How does an antibody grip a surface where acids, bases and hydrophobic side chains lie side by side? Each charge that it covers gives up water and needs a partner in return, while the nonpolar patches call for a close fit. That was the problem posed by a mostly helical site on a DUF4440 domain-containing protein from Rhodococcus. Every structure here, and every gain, loss or lack of change, was computed rather than measured.

The target sequence: MSGLCTDIRGFERERYQAMQTGDVTALDQLLSEHLLYTHSHGGRDTKQDYLGALNRGEVSYETLSHTTDTHDAVADAVILTGTMAATVRRADGIRQVRSVTSSVWVKEDDEHWRLRIFHATSV

The starting antibody Fv: VH: EVQLVESGGGLVQPGGSLRLSCAASGFTFSDFYIHWVRQAPGKGLEWVAYIRERFDKISYADSVKGRFTISADTSKNTAYLQMNSLRAEDTAVYYCARSVGFSSDEDFYWGQGTLVTVSS VL: DIQMTQSPSSLSASVGDRVTITCRASQSIGNNLAWYQQKPGKAPKLLIYSASSLASGVPSRFSGSRSGTDFTLTISSLQPEDFATYYCQQADKKTGILTFGQGTKVEIK

Numbering runs sequentially along each chain. Antibody residues carry the label VH or VL, and unlabelled residues belong to the target.

In the starting model, VH Arg98, Arg52 and Lys57 paired with Asp7, Glu14 and Asp23 respectively, and VH Asp105 with Arg13. VH Phe32 lay against Asp7 and Phe11, and VH Phe55 against Gln29 and Leu30. Each design was built on, and compared with, the best so far, which I call the reference.

The first design combined VH D56S/S104A, and the modelled interface improved. Neither position, in CDR-H2 and CDR-H3 respectively, touched the target consistently before or after. The contacts therefore offered no explanation, and neither substitution could be credited alone. Both were carried forward.

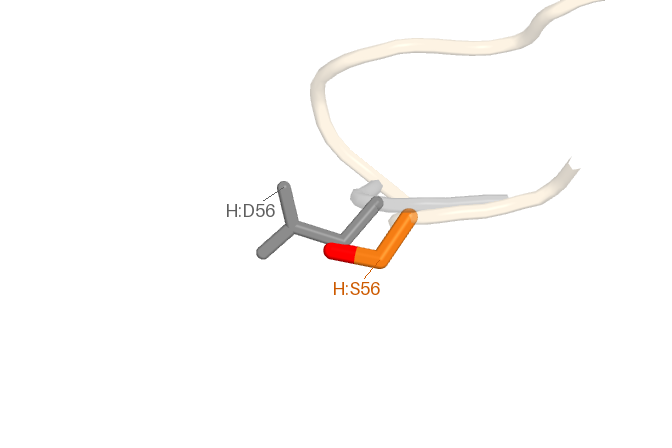
VH D56S, with no target residue near enough to draw; close-ups show the old side chain in gray, the new in orange and target residues in blue. Dashes in these pictures mark polar contacts in a single prediction; some don't hold up in repeat predictions, and the text doesn't count them.

With VH R98L, the modelled interface deteriorated sharply. This arginine at the base of CDR-H3 had formed a salt bridge with Asp7. Leucine had no charge to offer the carboxylate, and the complex could no longer be placed with confidence.

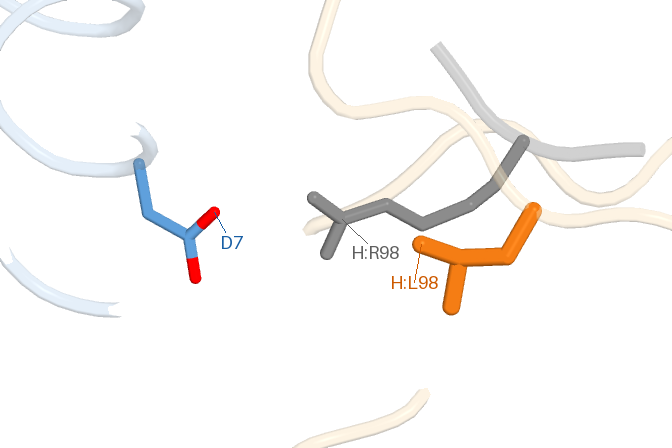
VH R98L beside Asp7.

VH R98N also brought a large deterioration, leaving no reliable pose. Asparagine can donate hydrogen bonds, but it is short and neutral, so polarity alone apparently could not replace the bridge to Asp7.

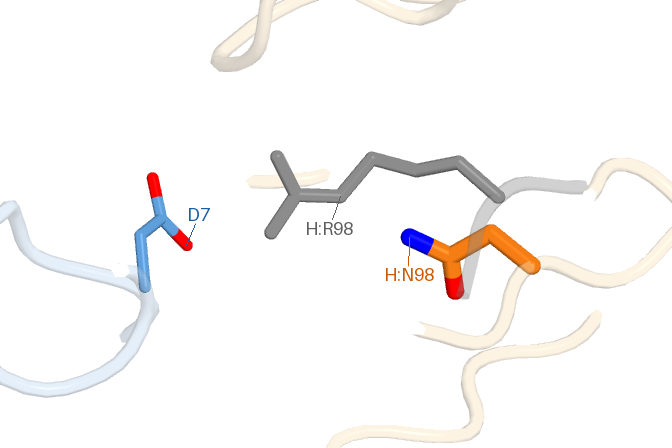
VH R98N beside Asp7.

In CDR-L3, VL K93Y made the modelled interface much worse. The lysine had hydrogen-bonded to Gln17, whereas the tyrosine variant had no dependable placement. A rigid ring may have fitted poorly where a flexible chain had reached the amide.

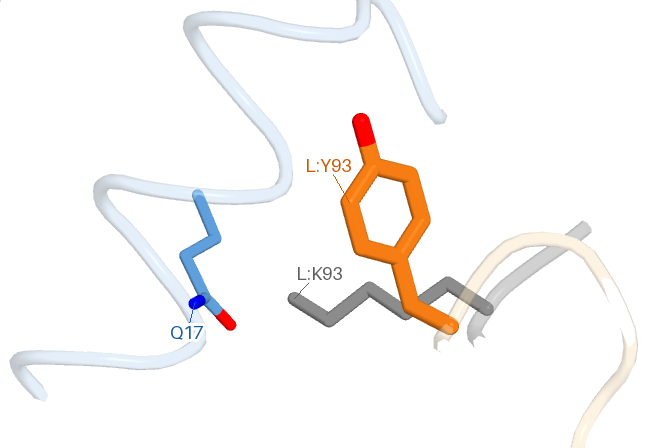
VL K93Y beside Gln17.

Back in CDR-H3, VH G101H caused a severe deterioration. The glycine had only grazed Glu14, yet histidine left the binding mode uncertain. Perhaps there was no room for a side chain, or the loop needed glycine's backbone freedom.

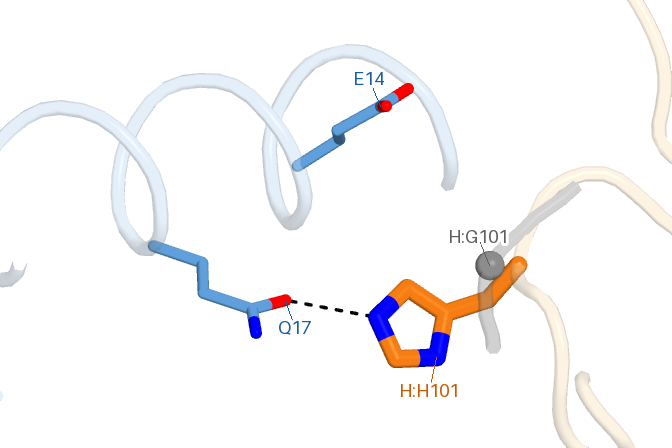
VH G101H with Glu14 and Gln17.

The next design, VH F32V in CDR-H1, showed a plain deterioration. Phenylalanine had rested on Asp7 and Phe11, but valine held no lasting contact, and VH Phe55 also lost its packing against Leu30. The smaller side chain was presumably too short to span the gap.

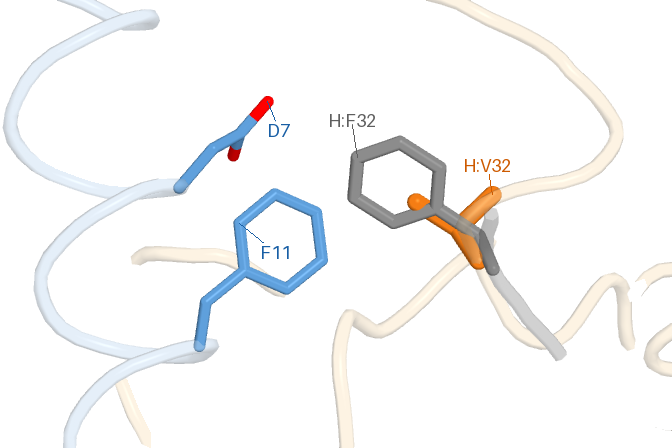
VH F32V with Asp7 and Phe11.

For VH R98S, the modelled interface deteriorated heavily, and no trustworthy pose emerged. Serine, like leucine and asparagine, could not make the salt bridge to Asp7. Together they suggested a need for arginine's charge and reach, though a role in supporting the loop was also possible.

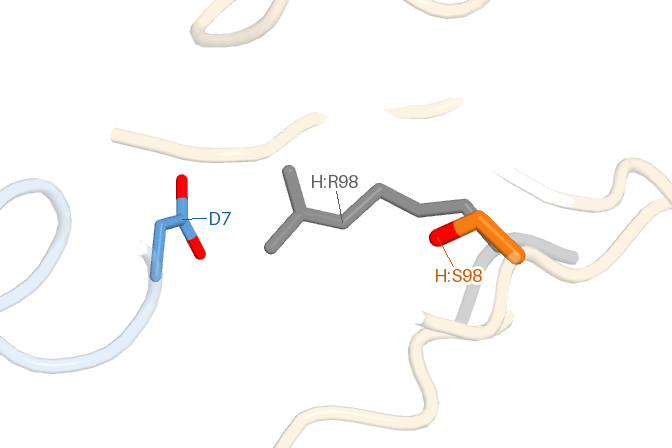
VH R98S, laid onto the reference pose, beside Asp7.

VH F32N led to a steep deterioration as well. The ring that had covered Asp7 and Phe11 became a small amide, and the model failed to settle on a convincing complex. A short polar group seemed unable to make up for the lost packing.

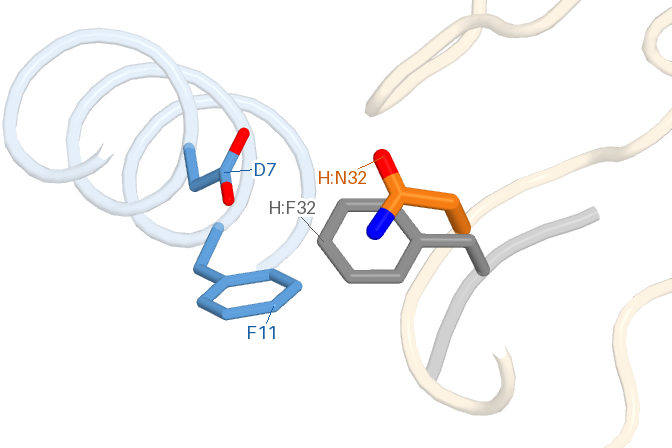
VH F32N with Asp7 and Phe11.

With VH D105Y in CDR-H3, the modelled interface was essentially unchanged. The salt bridge to Arg13 gave way to tyrosine packing against the same residue. Aromatic rings associate well with arginine, so one interaction plausibly compensated for the other. The reference kept its aspartate.

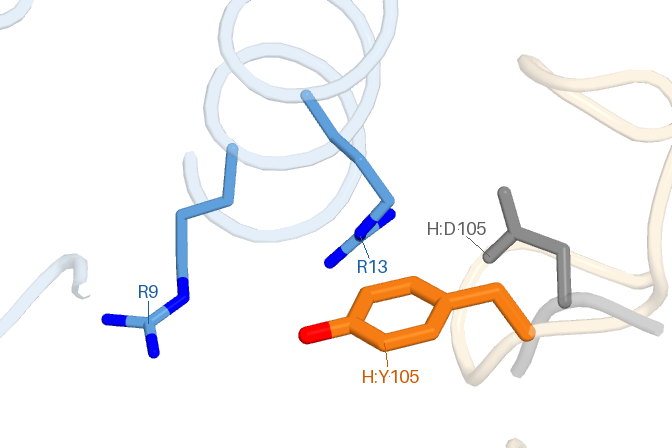
VH D105Y with Arg9 and Arg13.

At the same position, VH D105I produced a major deterioration, with no credible pose. Isoleucine offered Arg13 neither a negative charge nor an aromatic face, which may explain why it fared so differently from tyrosine.

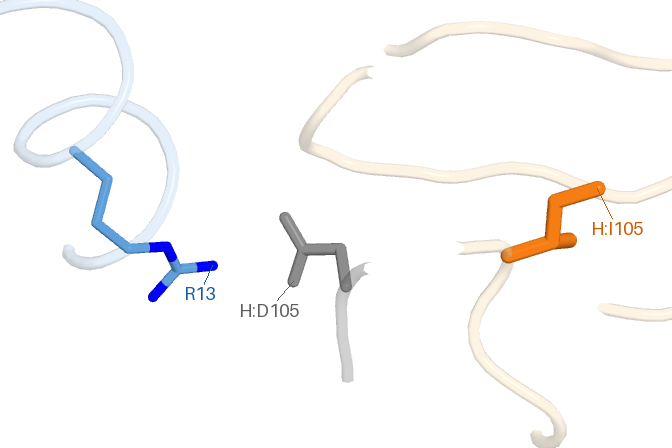
VH D105I, laid onto the reference pose, beside Arg13.

When VH T28K was introduced in CDR-H1, the modelled interface improved. Threonine had merely brushed Glu111 and His112. The longer lysine packed against Glu111, and VH Arg54 gained a hydrogen bond to His112. Added reach and a positive charge probably suited this acidic edge, although no salt bridge appeared. This design became the reference.

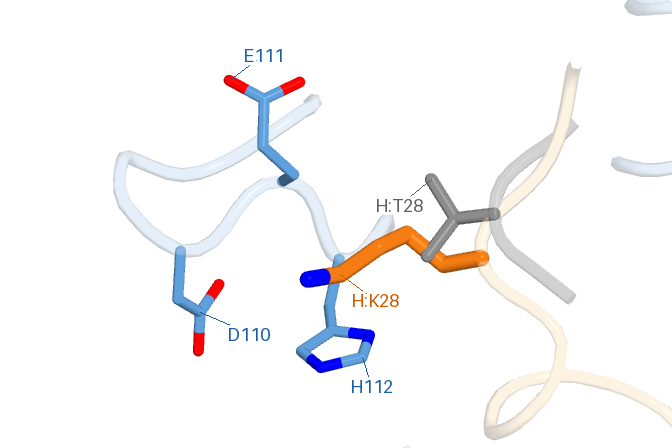
VH T28K with Asp110, Glu111 and His112.

Next door, VH F29L gave another improvement and was retained. Neither side chain engaged the target steadily, and VH Asp31 actually lost its packing on Phe11, so the contacts did not account for the gain. This position usually faces into the antibody, and leucine may have adjusted how the loop sat.

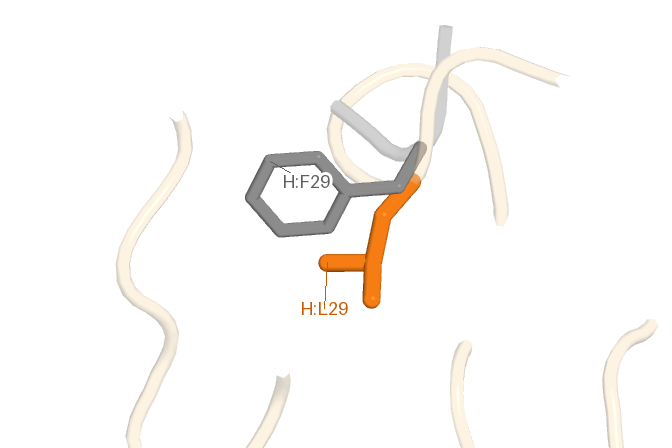
VH F29L, with no target residue near enough to draw.

The paired substitutions VH R52M/D105M made the modelled interface deteriorate greatly. The salt bridges to Glu14 and Arg13 vanished, and neither methionine found a stable partner. VH Glu106 took up Arg13 and the VH Phe102 backbone bonded to Glu14. However, hydrogen bonds from VH Arg54 to His112 and VH Ser103 to Arg13 were lost, along with VH Phe55 packing on Glu14. The replacements apparently fell short, but the cost could not be assigned to either substitution alone.

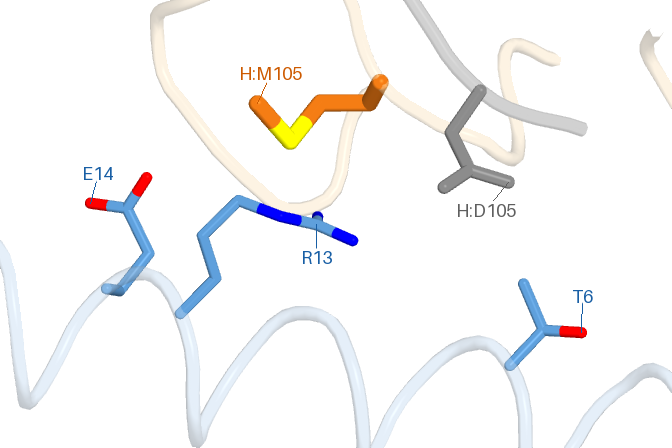
VH D105M, from the R52M/D105M pair, with Thr6, Arg13 and Glu14.

A large deterioration followed VH F32L. Leucine still touched Phe11 but no longer Asp7, which VH Val100 now packed against. The same contacts of VH Arg54, Phe55 and Ser103 disappeared as in the previous design. Keeping a hydrophobic contact with Phe11 was evidently not enough.

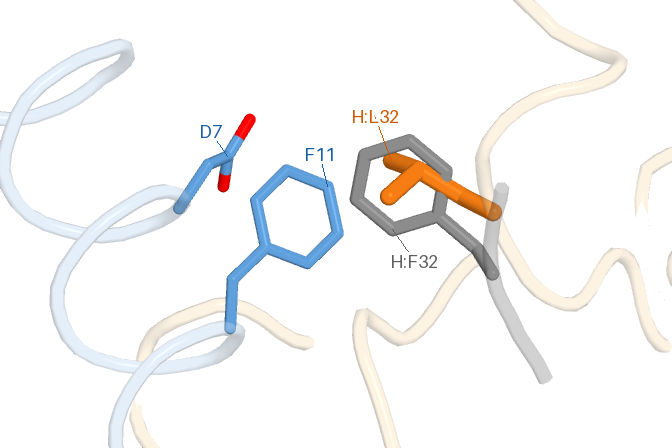
VH F32L with Asp7 and Phe11.

In CDR-H2, VH R54N made the modelled interface far worse, and its pose became unreliable. The arginine had sat near the like-charged Arg114, but it had also packed against and hydrogen-bonded to Gln29 and His112. Those contacts, likely beyond asparagine's reach, seemed to outweigh any repulsion.

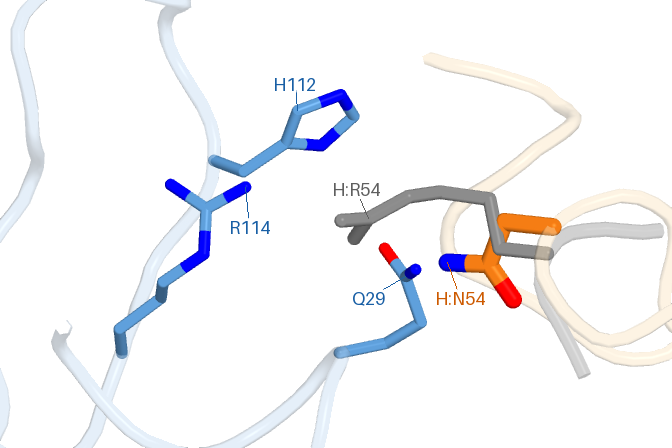
VH R54N, laid onto the reference pose, with Gln29, His112 and Arg114.

With VH F32R, the modelled interface improved, and the substitution was kept. Arginine replaced the ring's packing with a salt bridge to Asp7 and a hydrogen bond to its backbone, while VH Asp31 regained contact with Phe11. VH Lys28 lost its packing on Glu111, and hydrogen bonds from VH Asp31 to His112 and VH Arg54 to Gln29 dropped away. Across this position's variants, engaging Asp7 appeared to matter most: phenylalanine packed on it, arginine paired with it, and the shorter side chains showed no such contact.

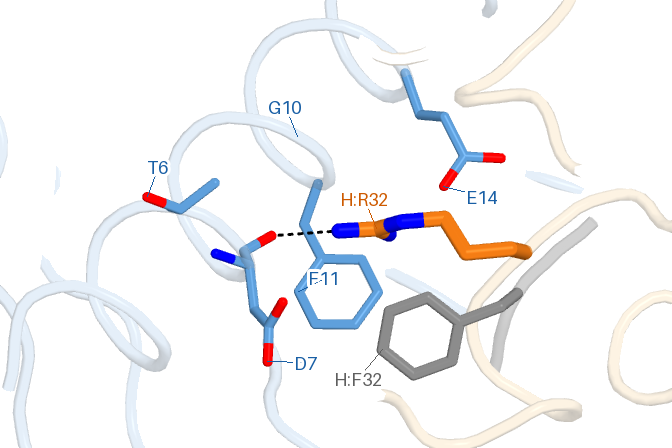
VH F32R with Thr6, Asp7, Gly10, Phe11 and Glu14.

That design was the best overall. It carried VH T28K/F29L/F32R/D56S/S104A, and its modelled interface was confidently placed and greatly improved over the start.

The final sequence: VH: EVQLVESGGGLVQPGGSLRLSCAASGFKLSDRYIHWVRQAPGKGLEWVAYIRERFSKISYADSVKGRFTISADTSKNTAYLQMNSLRAEDTAVYYCARSVGFSADEDFYWGQGTLVTVSS VL: DIQMTQSPSSLSASVGDRVTITCRASQSIGNNLAWYQQKPGKAPKLLIYSASSLASGVPSRFSGSRSGTDFTLTISSLQPEDFATYYCQQADKKTGILTFGQGTKVEIK

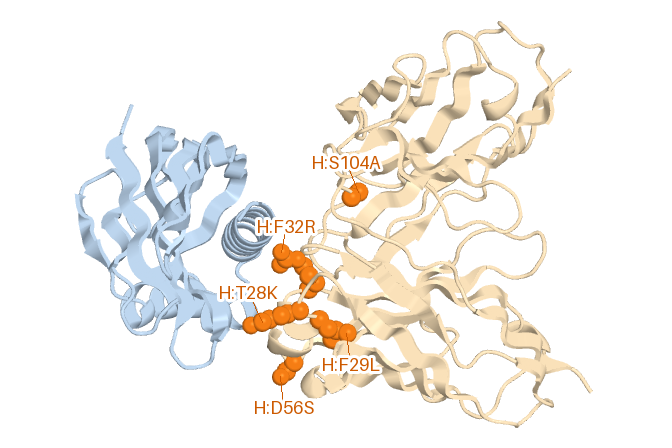
The final complex, with the target in pale blue, the antibody in pale orange and side chains that differ from the start as orange spheres.

So what did this target want? The predictions favored long, positive side chains facing its acids: VH Arg32 at Asp7, VH Arg52 at Glu14 and VH Lys57 at Asp23. In the final model, VH Lys28 reached the backbone of Glu111, and VH Arg54 packed on His112 while bonding to the backbone of Gln29. Arg13 was suited by an acid, finally VH Asp107, and tolerated an aromatic ring at VH position 105. Close packing came from VH Phe55 over Glu14, Ala26, Gln29 and Leu30, VH Val100 on Gly10, and VH Phe102 on Gln17, though these positions were never varied.

The predictions also favored keeping VH Arg98, VH Gly101 and VL Lys93, even though none was among the final model's main contacts. They argued against shorter side chains at VH positions 32, 54 and 98, added bulk at VH position 101, and trading a salt bridge for an aliphatic group.